# A helical minibinder against RsfS

The starting design is a 64-residue minibinder with two helices, set against the ribosomal silencing factor RsfS of Salinispira pacifica. All structures and binding outcomes here are computed, not measured.

Target sequence: MSENMSEQMNEQEIHREAVKNTARFMDEIKLEDVVTLDFQGKSSITDYYIIATVNSYGQLRGAVKRLHEYFYQQQIDCRGGKKQSEEDNWTLLDCDYFIIHLMTKEARAFYDLEKLWFEAERLETGA

Starting design: DEDIEKLEKAFEYYLEKLEKNIKELYEEPEDEDEIQNSMRKIATLIEILDQILAQIEEALQQQQ

Here is the predicted structure of the unmutated complex.
């Protein structure tokens, strides 16, 4: 009777913890100013954003590689970032129920997604 | 208003990104995962543009 409700709550808790753990990993590998937004079902695209700053193309390439390795070990599906252009100042990684935005400092300040989505809840990740 | 001007500049930027990502879909993608990622980026860009327009509209209503 209530097993389906318990399963949904566990899945939502698993997703929320996976997003929080991912944000912590991104901080551990020295991505700057890692911020997590919880849309609480208000986006038709995804449930969460994780936004972080990259300071160089080399850091971007290394971060994408390490994130894909991390996601493989955590059994999280994730796509994108494999063909980065030095001209791109914004890279998107699609992890289904969350999307990672890796942005240069200039792009992040200019294209302030956090301000745009001011009504989204910011998750505390302990970082 | 500086807020509206900043929103308009952001709109132009994201619109340019949308055009670029659509053109990249037509340039014969090599990988199904890359196609799916491009489609997600396009959908994300459309949602961002829609939100910017909503905020511009709200700001203009307050400028009466």
């Amino acid at each position: 009777m209530s097993e389906n409700m318990s399963e949904q709550m566990n899945e939502q808790e698993i997703h929320r913890e996976a997003v929080k753990n991912t944000a912590r990993f991104m901080d551990e590998i020295k991505l700057e100013d890692v911020v997590t937004l919880d849309f609480q079902g208000k986006s038709s695209i995804t449930d969460y954003y994780i936004i972080a700053t990259v300071n160089s193309y080399g850091q971007l390439r290394g971060a994408v590689k390490r994130l894909h390795e991390y996601f493989y070990q955590q059994q999280i599906d994730c796509r994108g970032g494999k063909k980065q252009s030095e001209e791109d100042n914004w890279t998107l990684l699609d992890c289904d129920y969350f999307i990672i935005h890796l942005m240069t400092k200039e792009a992040r300040a200019f294209y302030d997604l956090e301000k745009l989505w001011f009504e989204a809840e910011r998750l505390e990740t302990g970082a | 208003d500086e807020d509206i001007e900043k929103l308009e500049k952001a709109f132009e930027y994201y619109l340019e990104k949308l055009e670029k990502n659509i053109k990249e879909l037509y340039e014969e993608p090599e990988d199904e995962d890359e196609i799916q990622n491009s489609m997600r980026k396009i959908a994300t860009l459309i949602e961002i543009l829609d939100q910017i327009l909503a905020q511009i509209e709200e700001a203009l209503q307050q400028q009466q």

Helix 2 makes most of the contacts, running from the target's Arg79 loop across strand residues Trp90 and Leu92 to Leu113, Leu116 and Trp117. Along the way, binder Arg40 forms a salt bridge with target Asp94, and binder Glu47 hydrogen-bonds to the target's Ser43 loop. Helix 1 lies against target Phe110 and Tyr111.

## The aromatic and leucine surface

Predicted binding after Y13R is weaker. In helix 1, Tyr13 hydrogen-bonds to target Asn89 and rests against Phe110 and Tyr111, whereas arginine keeps only the Phe110 contact. Binder Ile48 also loses target Leu116. In this setting, arginine appears to offer nothing in exchange, and the starting design remains the current lead.

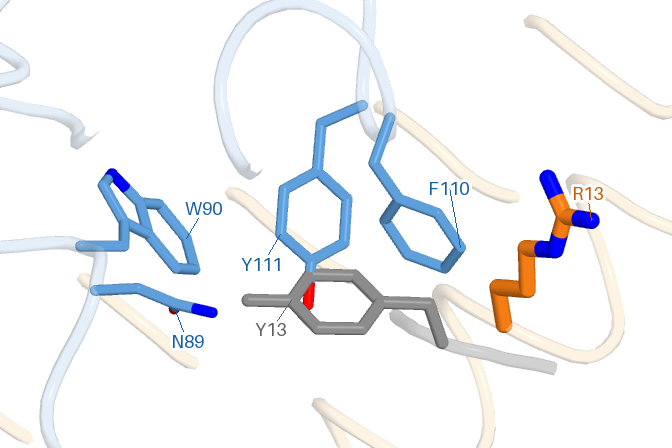
Y13R beside target Asn89, Phe110 and Tyr111, with the old side chain gray, the new one orange and target residues blue. These views use one predicted model apiece and draw its polar contacts as dashes; the text follows the consensus of the predictions, so the two can differ.

I48M leaves the design about as good a binder in the prediction, and is not kept. Ile48, in helix 2, touches target Leu113 and Leu116. The longer, flexible methionine holds both and also reaches Trp90, but binder Ile52 loses Leu116, so gain and loss may cancel.

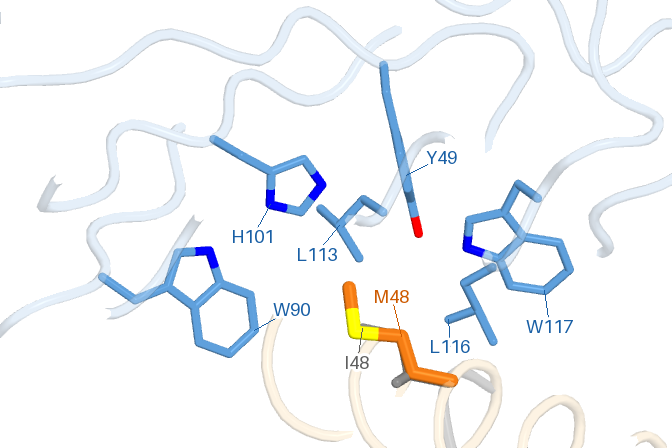
I48M among target Trp90, Leu113, Leu116 and Trp117.

The mutation L45Y hurts computed binding. Leucine and tyrosine at this helix 2 position both lie against target Trp90, and binder Ile48 even gains a contact with that ring. The contacts do not explain the decline, though tyrosine may be too bulky or polar here.

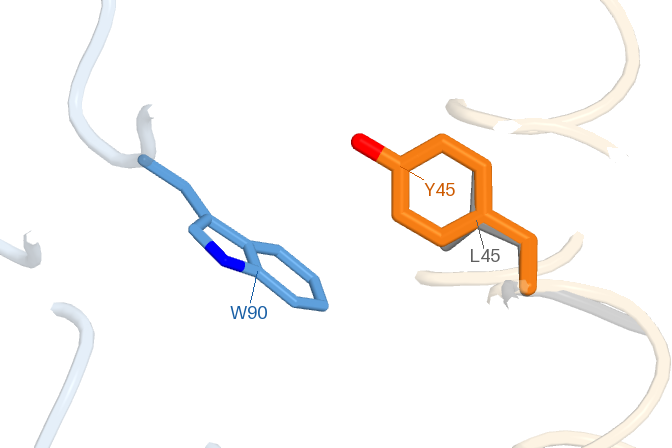
L45Y next to target Trp90.

Following K41L, the target is expected to be bound less well than by the current lead. Lys41, in helix 2, lays its carbon chain against target Trp90 and Leu92 and hydrogen-bonds to the Trp90 backbone. Leucine keeps the nonpolar contacts but cannot make that bond, and apparently adds too little to compensate.

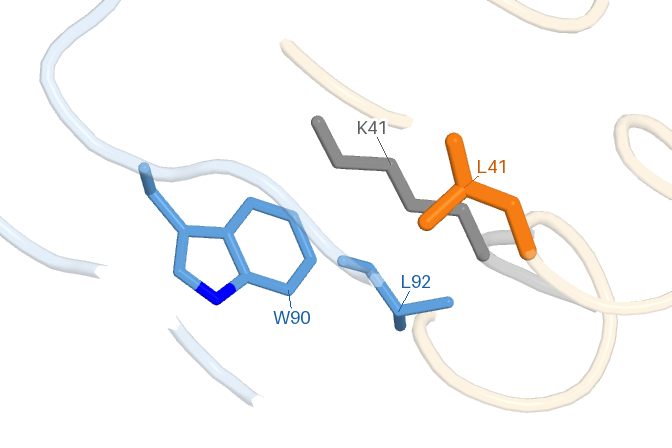
K41L with target Trp90 and Leu92.

## Charged residues around the rim

Once K20D is made, the modelled interaction is essentially preserved. Lys20, in helix 1, forms a salt bridge with target Asp88, while aspartate has no lasting partner on the target. The bridge seems to be worth little, as is common for charge pairs exposed to water.

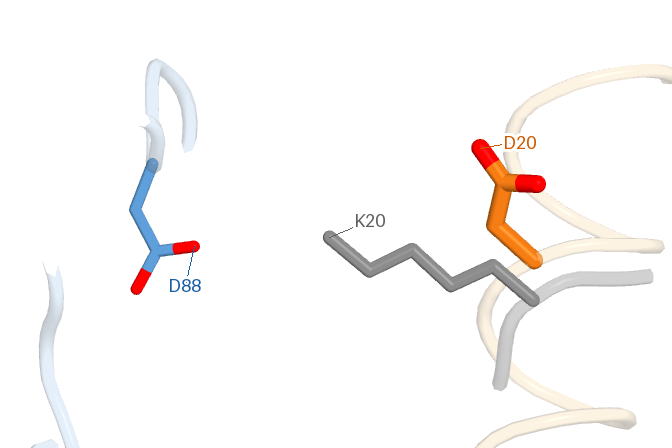
K20D near target Asp88.

Predicted binding after E30D is about the same. Glu30, in the loop between the binder's helices, only grazes target Lys83, whereas aspartate sits against it and forms a salt bridge. Meanwhile, target Ile45 trades its nonpolar contact with binder Arg40 for one with Thr44. The added charge pair brings no clear benefit.

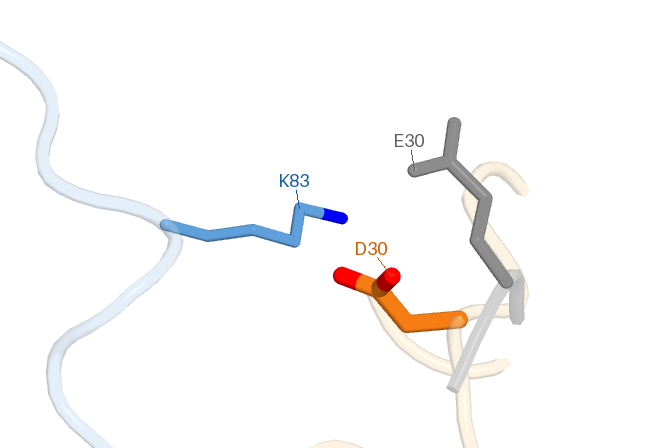
E30D near target Lys83.

K9R gives a binder predicted to be just about as good. Both residues rest against target Phe110 from helix 1, and both are long and positively charged, so they probably do the same job. None of these rim mutations is carried forward.

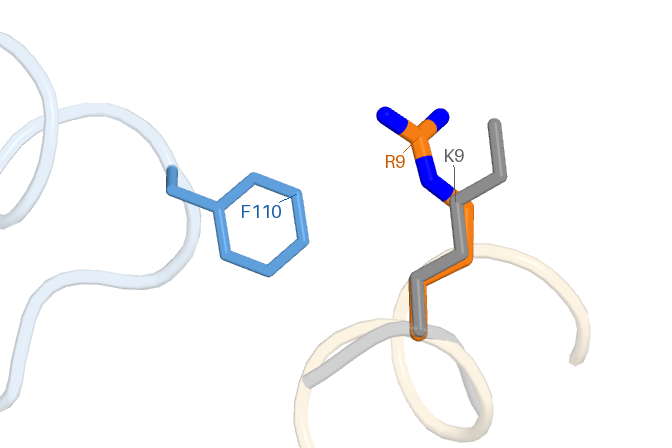
K9R beside target Phe110.

## The Leu116 edge and the aromatic rings

Q55W hurts binding in the model. Gln55, late in helix 2, hydrogen-bonds to the backbone of target Leu116. Tryptophan gives up this bond and leans on target Phe118 instead. The aromatic contact seems a poor substitute for the glutamine's polar one.

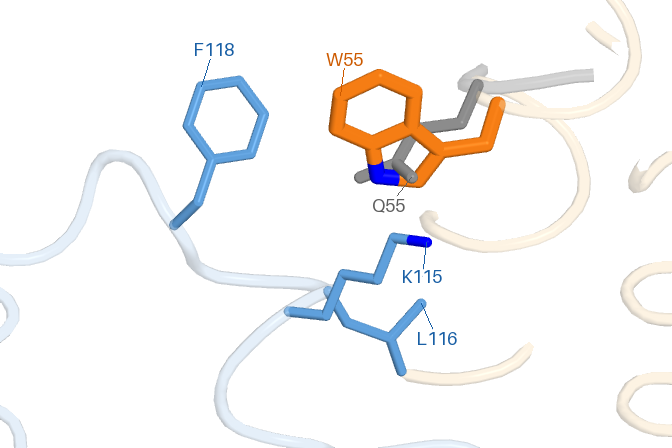
Q55W with target Lys115, Leu116 and Phe118.

Following Y13P, the target is predicted to be held less well than by the current lead. Proline still touches target Phe110 and Tyr111 but loses the tyrosine's hydrogen bond to Asn89. It also lacks a backbone NH and tends to bend helices, so it may disturb helix 1.

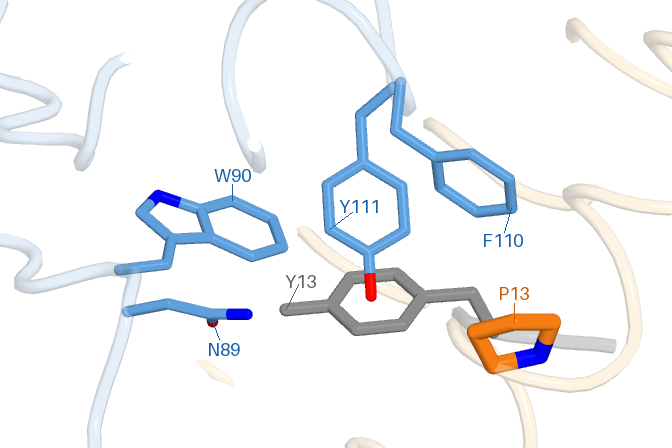
Y13P with target Asn89, Phe110 and Tyr111.

Once K41F is made, the computed interaction is strengthened. Phenylalanine keeps the lysine's contacts with target Trp90 and Leu92 and loses the hydrogen bond to the Trp90 backbone. Leucine makes the same trade and fares worse, so hydrophobicity alone is not the explanation. A broad, flat ring plausibly covers this surface well enough to outweigh the lost bond. The K41F design becomes the current lead.

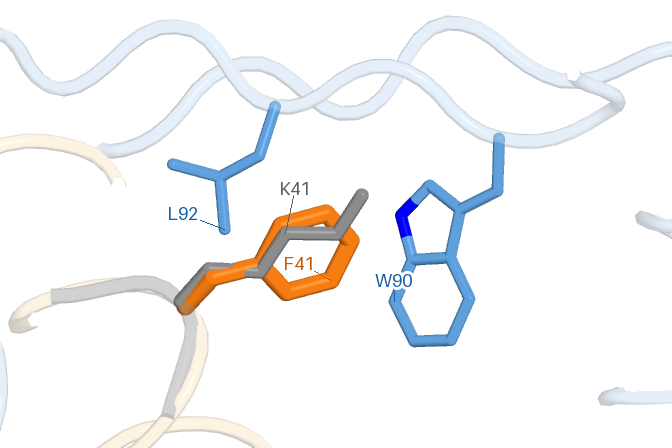
K41F against target Trp90 and Leu92.

Predicted binding after Q55N is weaker than that of the current lead. Asparagine retains the hydrogen bond to the backbone of target Leu116, so the contacts alone do not account for this. Being one carbon shorter, it may make the bond with poorer geometry. Gln55 stays.

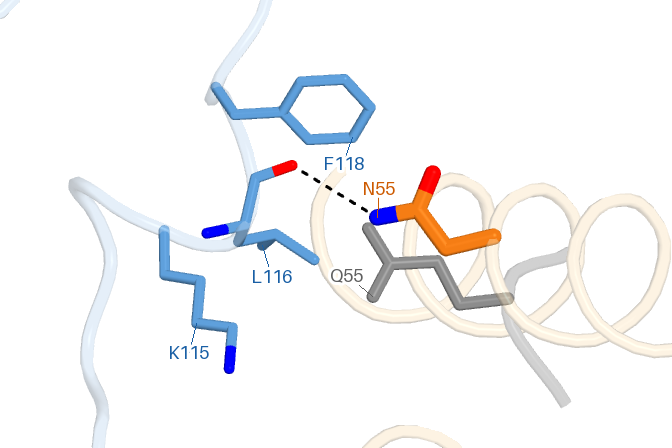
Q55N with target Lys115, Leu116 and Phe118.

## Helix 1 and positions outside the interface

Y26I leaves an equally good binder, as far as the prediction can tell. Neither residue at this late helix 1 position engages the target. Binder Glu30 settles against target Lys83, with no evident benefit, and the mutation is not kept.

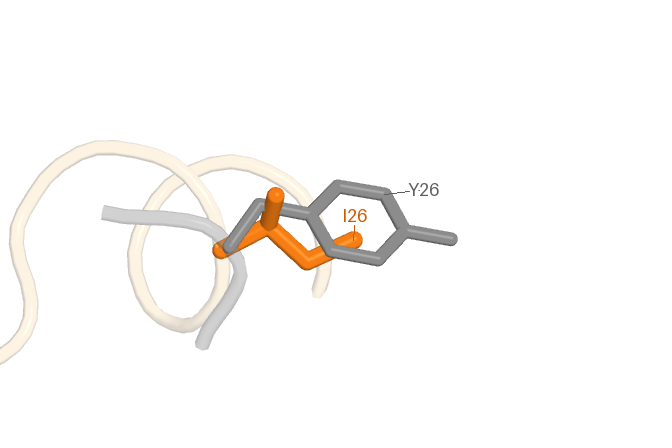
Y26I, with no target residue close enough to be drawn.

L15Q neither helps nor hurts modelled binding to any clear degree, and is also set aside. In helix 1, neither leucine nor glutamine makes a persistent contact with the target. Binder Glu30 gains a salt bridge with target Lys83, another sign that pairing with this lysine matters little.

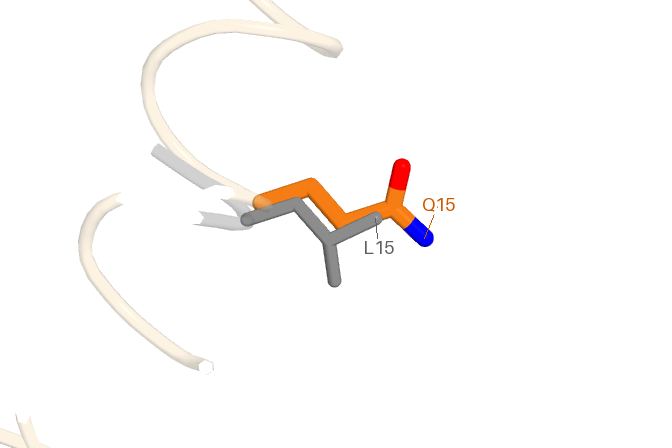
L15Q, with no target residue near enough to show.

Following Y13R, now made alongside Phe41, the target is predicted to be bound far better than by the current lead. In that lead, Tyr13 touches only target Phe110 and no longer contacts Asn89 or Tyr111. Arginine keeps the Phe110 contact and adds a hydrogen bond to that residue's backbone. Binder Lys17 also comes to rest on target Tyr111, and binder Glu34 hydrogen-bonds to the backbone of target Lys82.

The same mutation lowers predicted binding when position 41 is lysine. A likely reading is that Phe41 changes how helix 1 sits, leaving tyrosine with less to lose and putting arginine within reach of the backbone. The design with both mutations becomes the current lead.

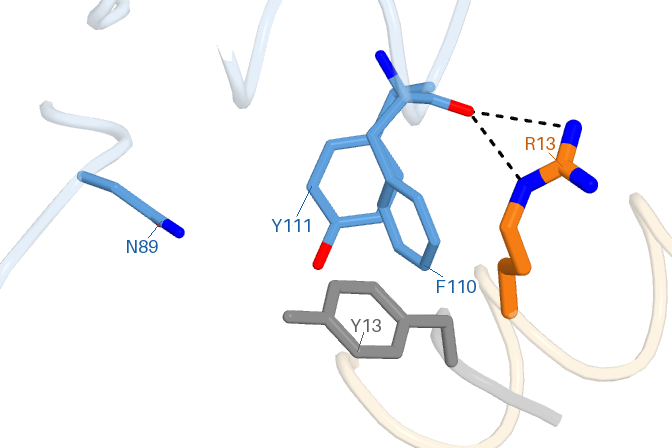
Y13R with target Asn89, Phe110 and Tyr111.

Once Q61K is made, the expected interaction stays much as in the current lead. Near the end of helix 2, neither glutamine nor lysine holds on to the target, which probably explains why the extra charge does little. Binder Asp33 loses its contact with target Arg79 at no clear cost. The mutation is not adopted.

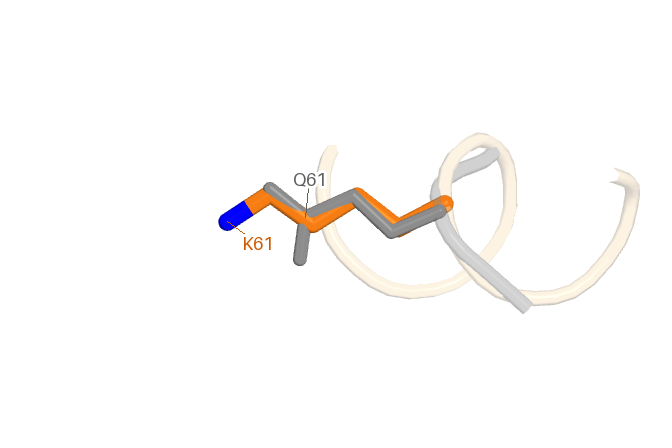
Q61K, with no target residue within drawing range.

Computed binding after Y14L is weaker. Tyr14, in helix 1, lies against target Trp90 and Tyr111 and hydrogen-bonds to the Tyr111 backbone. Leucine touches both rings but has no hydroxyl for the bond.

The binder picks up contacts elsewhere, including a hydrogen bond from Lys17 to target Asn89. However, its Arg13 loses the bond to the target's Phe110 backbone, its Lys17 leaves Tyr111, and its Glu47 loses a bond to Ser44. Tyr14 therefore seems to help position its neighbors, and it is retained.

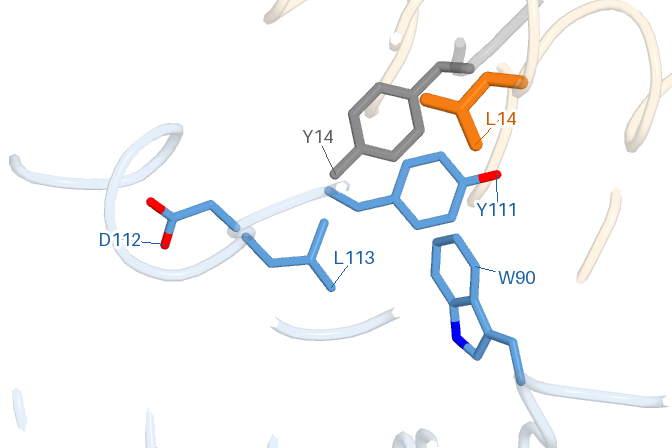
Y14L among target Trp90, Tyr111, Asp112 and Leu113.

R13S leaves a far weaker binder in the prediction. Serine touches target Phe110 and Tyr111 but lacks the arginine's hydrogen bond to the Phe110 backbone, and binder Lys17 slips off Tyr111. New salt bridges, from binder Lys20 to target Asp88 and from binder Asp31 to target Lys82, do not make up the difference. Serine is probably too short to anchor helix 1 as arginine does.

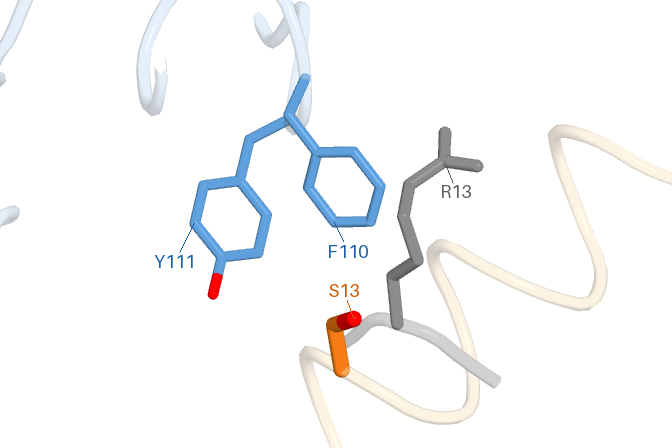
R13S beside target Phe110 and Tyr111.

## The whole interface

The best design overall carries K41F and Y13R. It is predicted to bind far better than the starting design, and its interface is modelled with confidence.

Final design: DEDIEKLEKAFERYLEKLEKNIKELYEEPEDEDEIQNSMRFIATLIEILDQILAQIEEALQQQQ

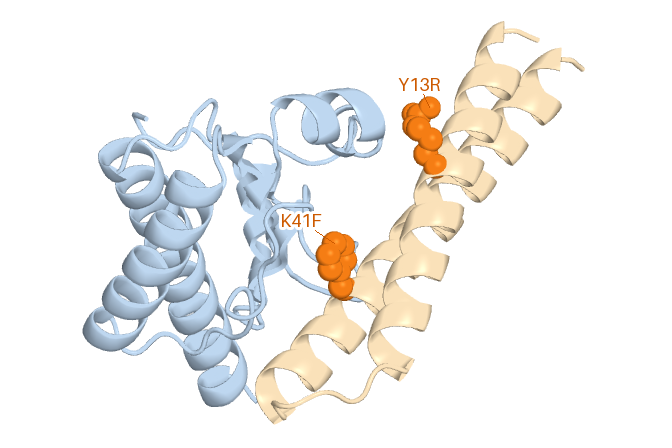
The final complex, with the target pale blue, the binder pale orange and the side chains that differ from the start as orange spheres.

## What RsfS wants from a binder

The predictions favor an aromatic ring at binder position 41, over target Trp90 and Leu92. With that phenylalanine in place, they favor arginine at 13, reaching the target's Phe110 backbone. Tyrosine at 14 and glutamine at 55 are preferred, and both also hydrogen-bond to the target's main chain. Leucine suits position 45, and either isoleucine or methionine serves at 48, against the target's leucines. Binder Arg40 and Glu47 keep their polar contacts with target Asp94 and the Ser43 loop, though neither is tested by mutation.

The predictions argue against proline or serine at 13, leucine at 14 or 41, tyrosine at 45, and tryptophan or asparagine at 55. Arginine at 13 is also disfavored while 41 remains lysine, so these two positions are best chosen together. Salt bridges to target Asp88 and Lys83 appear to add little, and the mutations tried at binder positions 9, 15, 26 and 61 leave predicted binding about the same.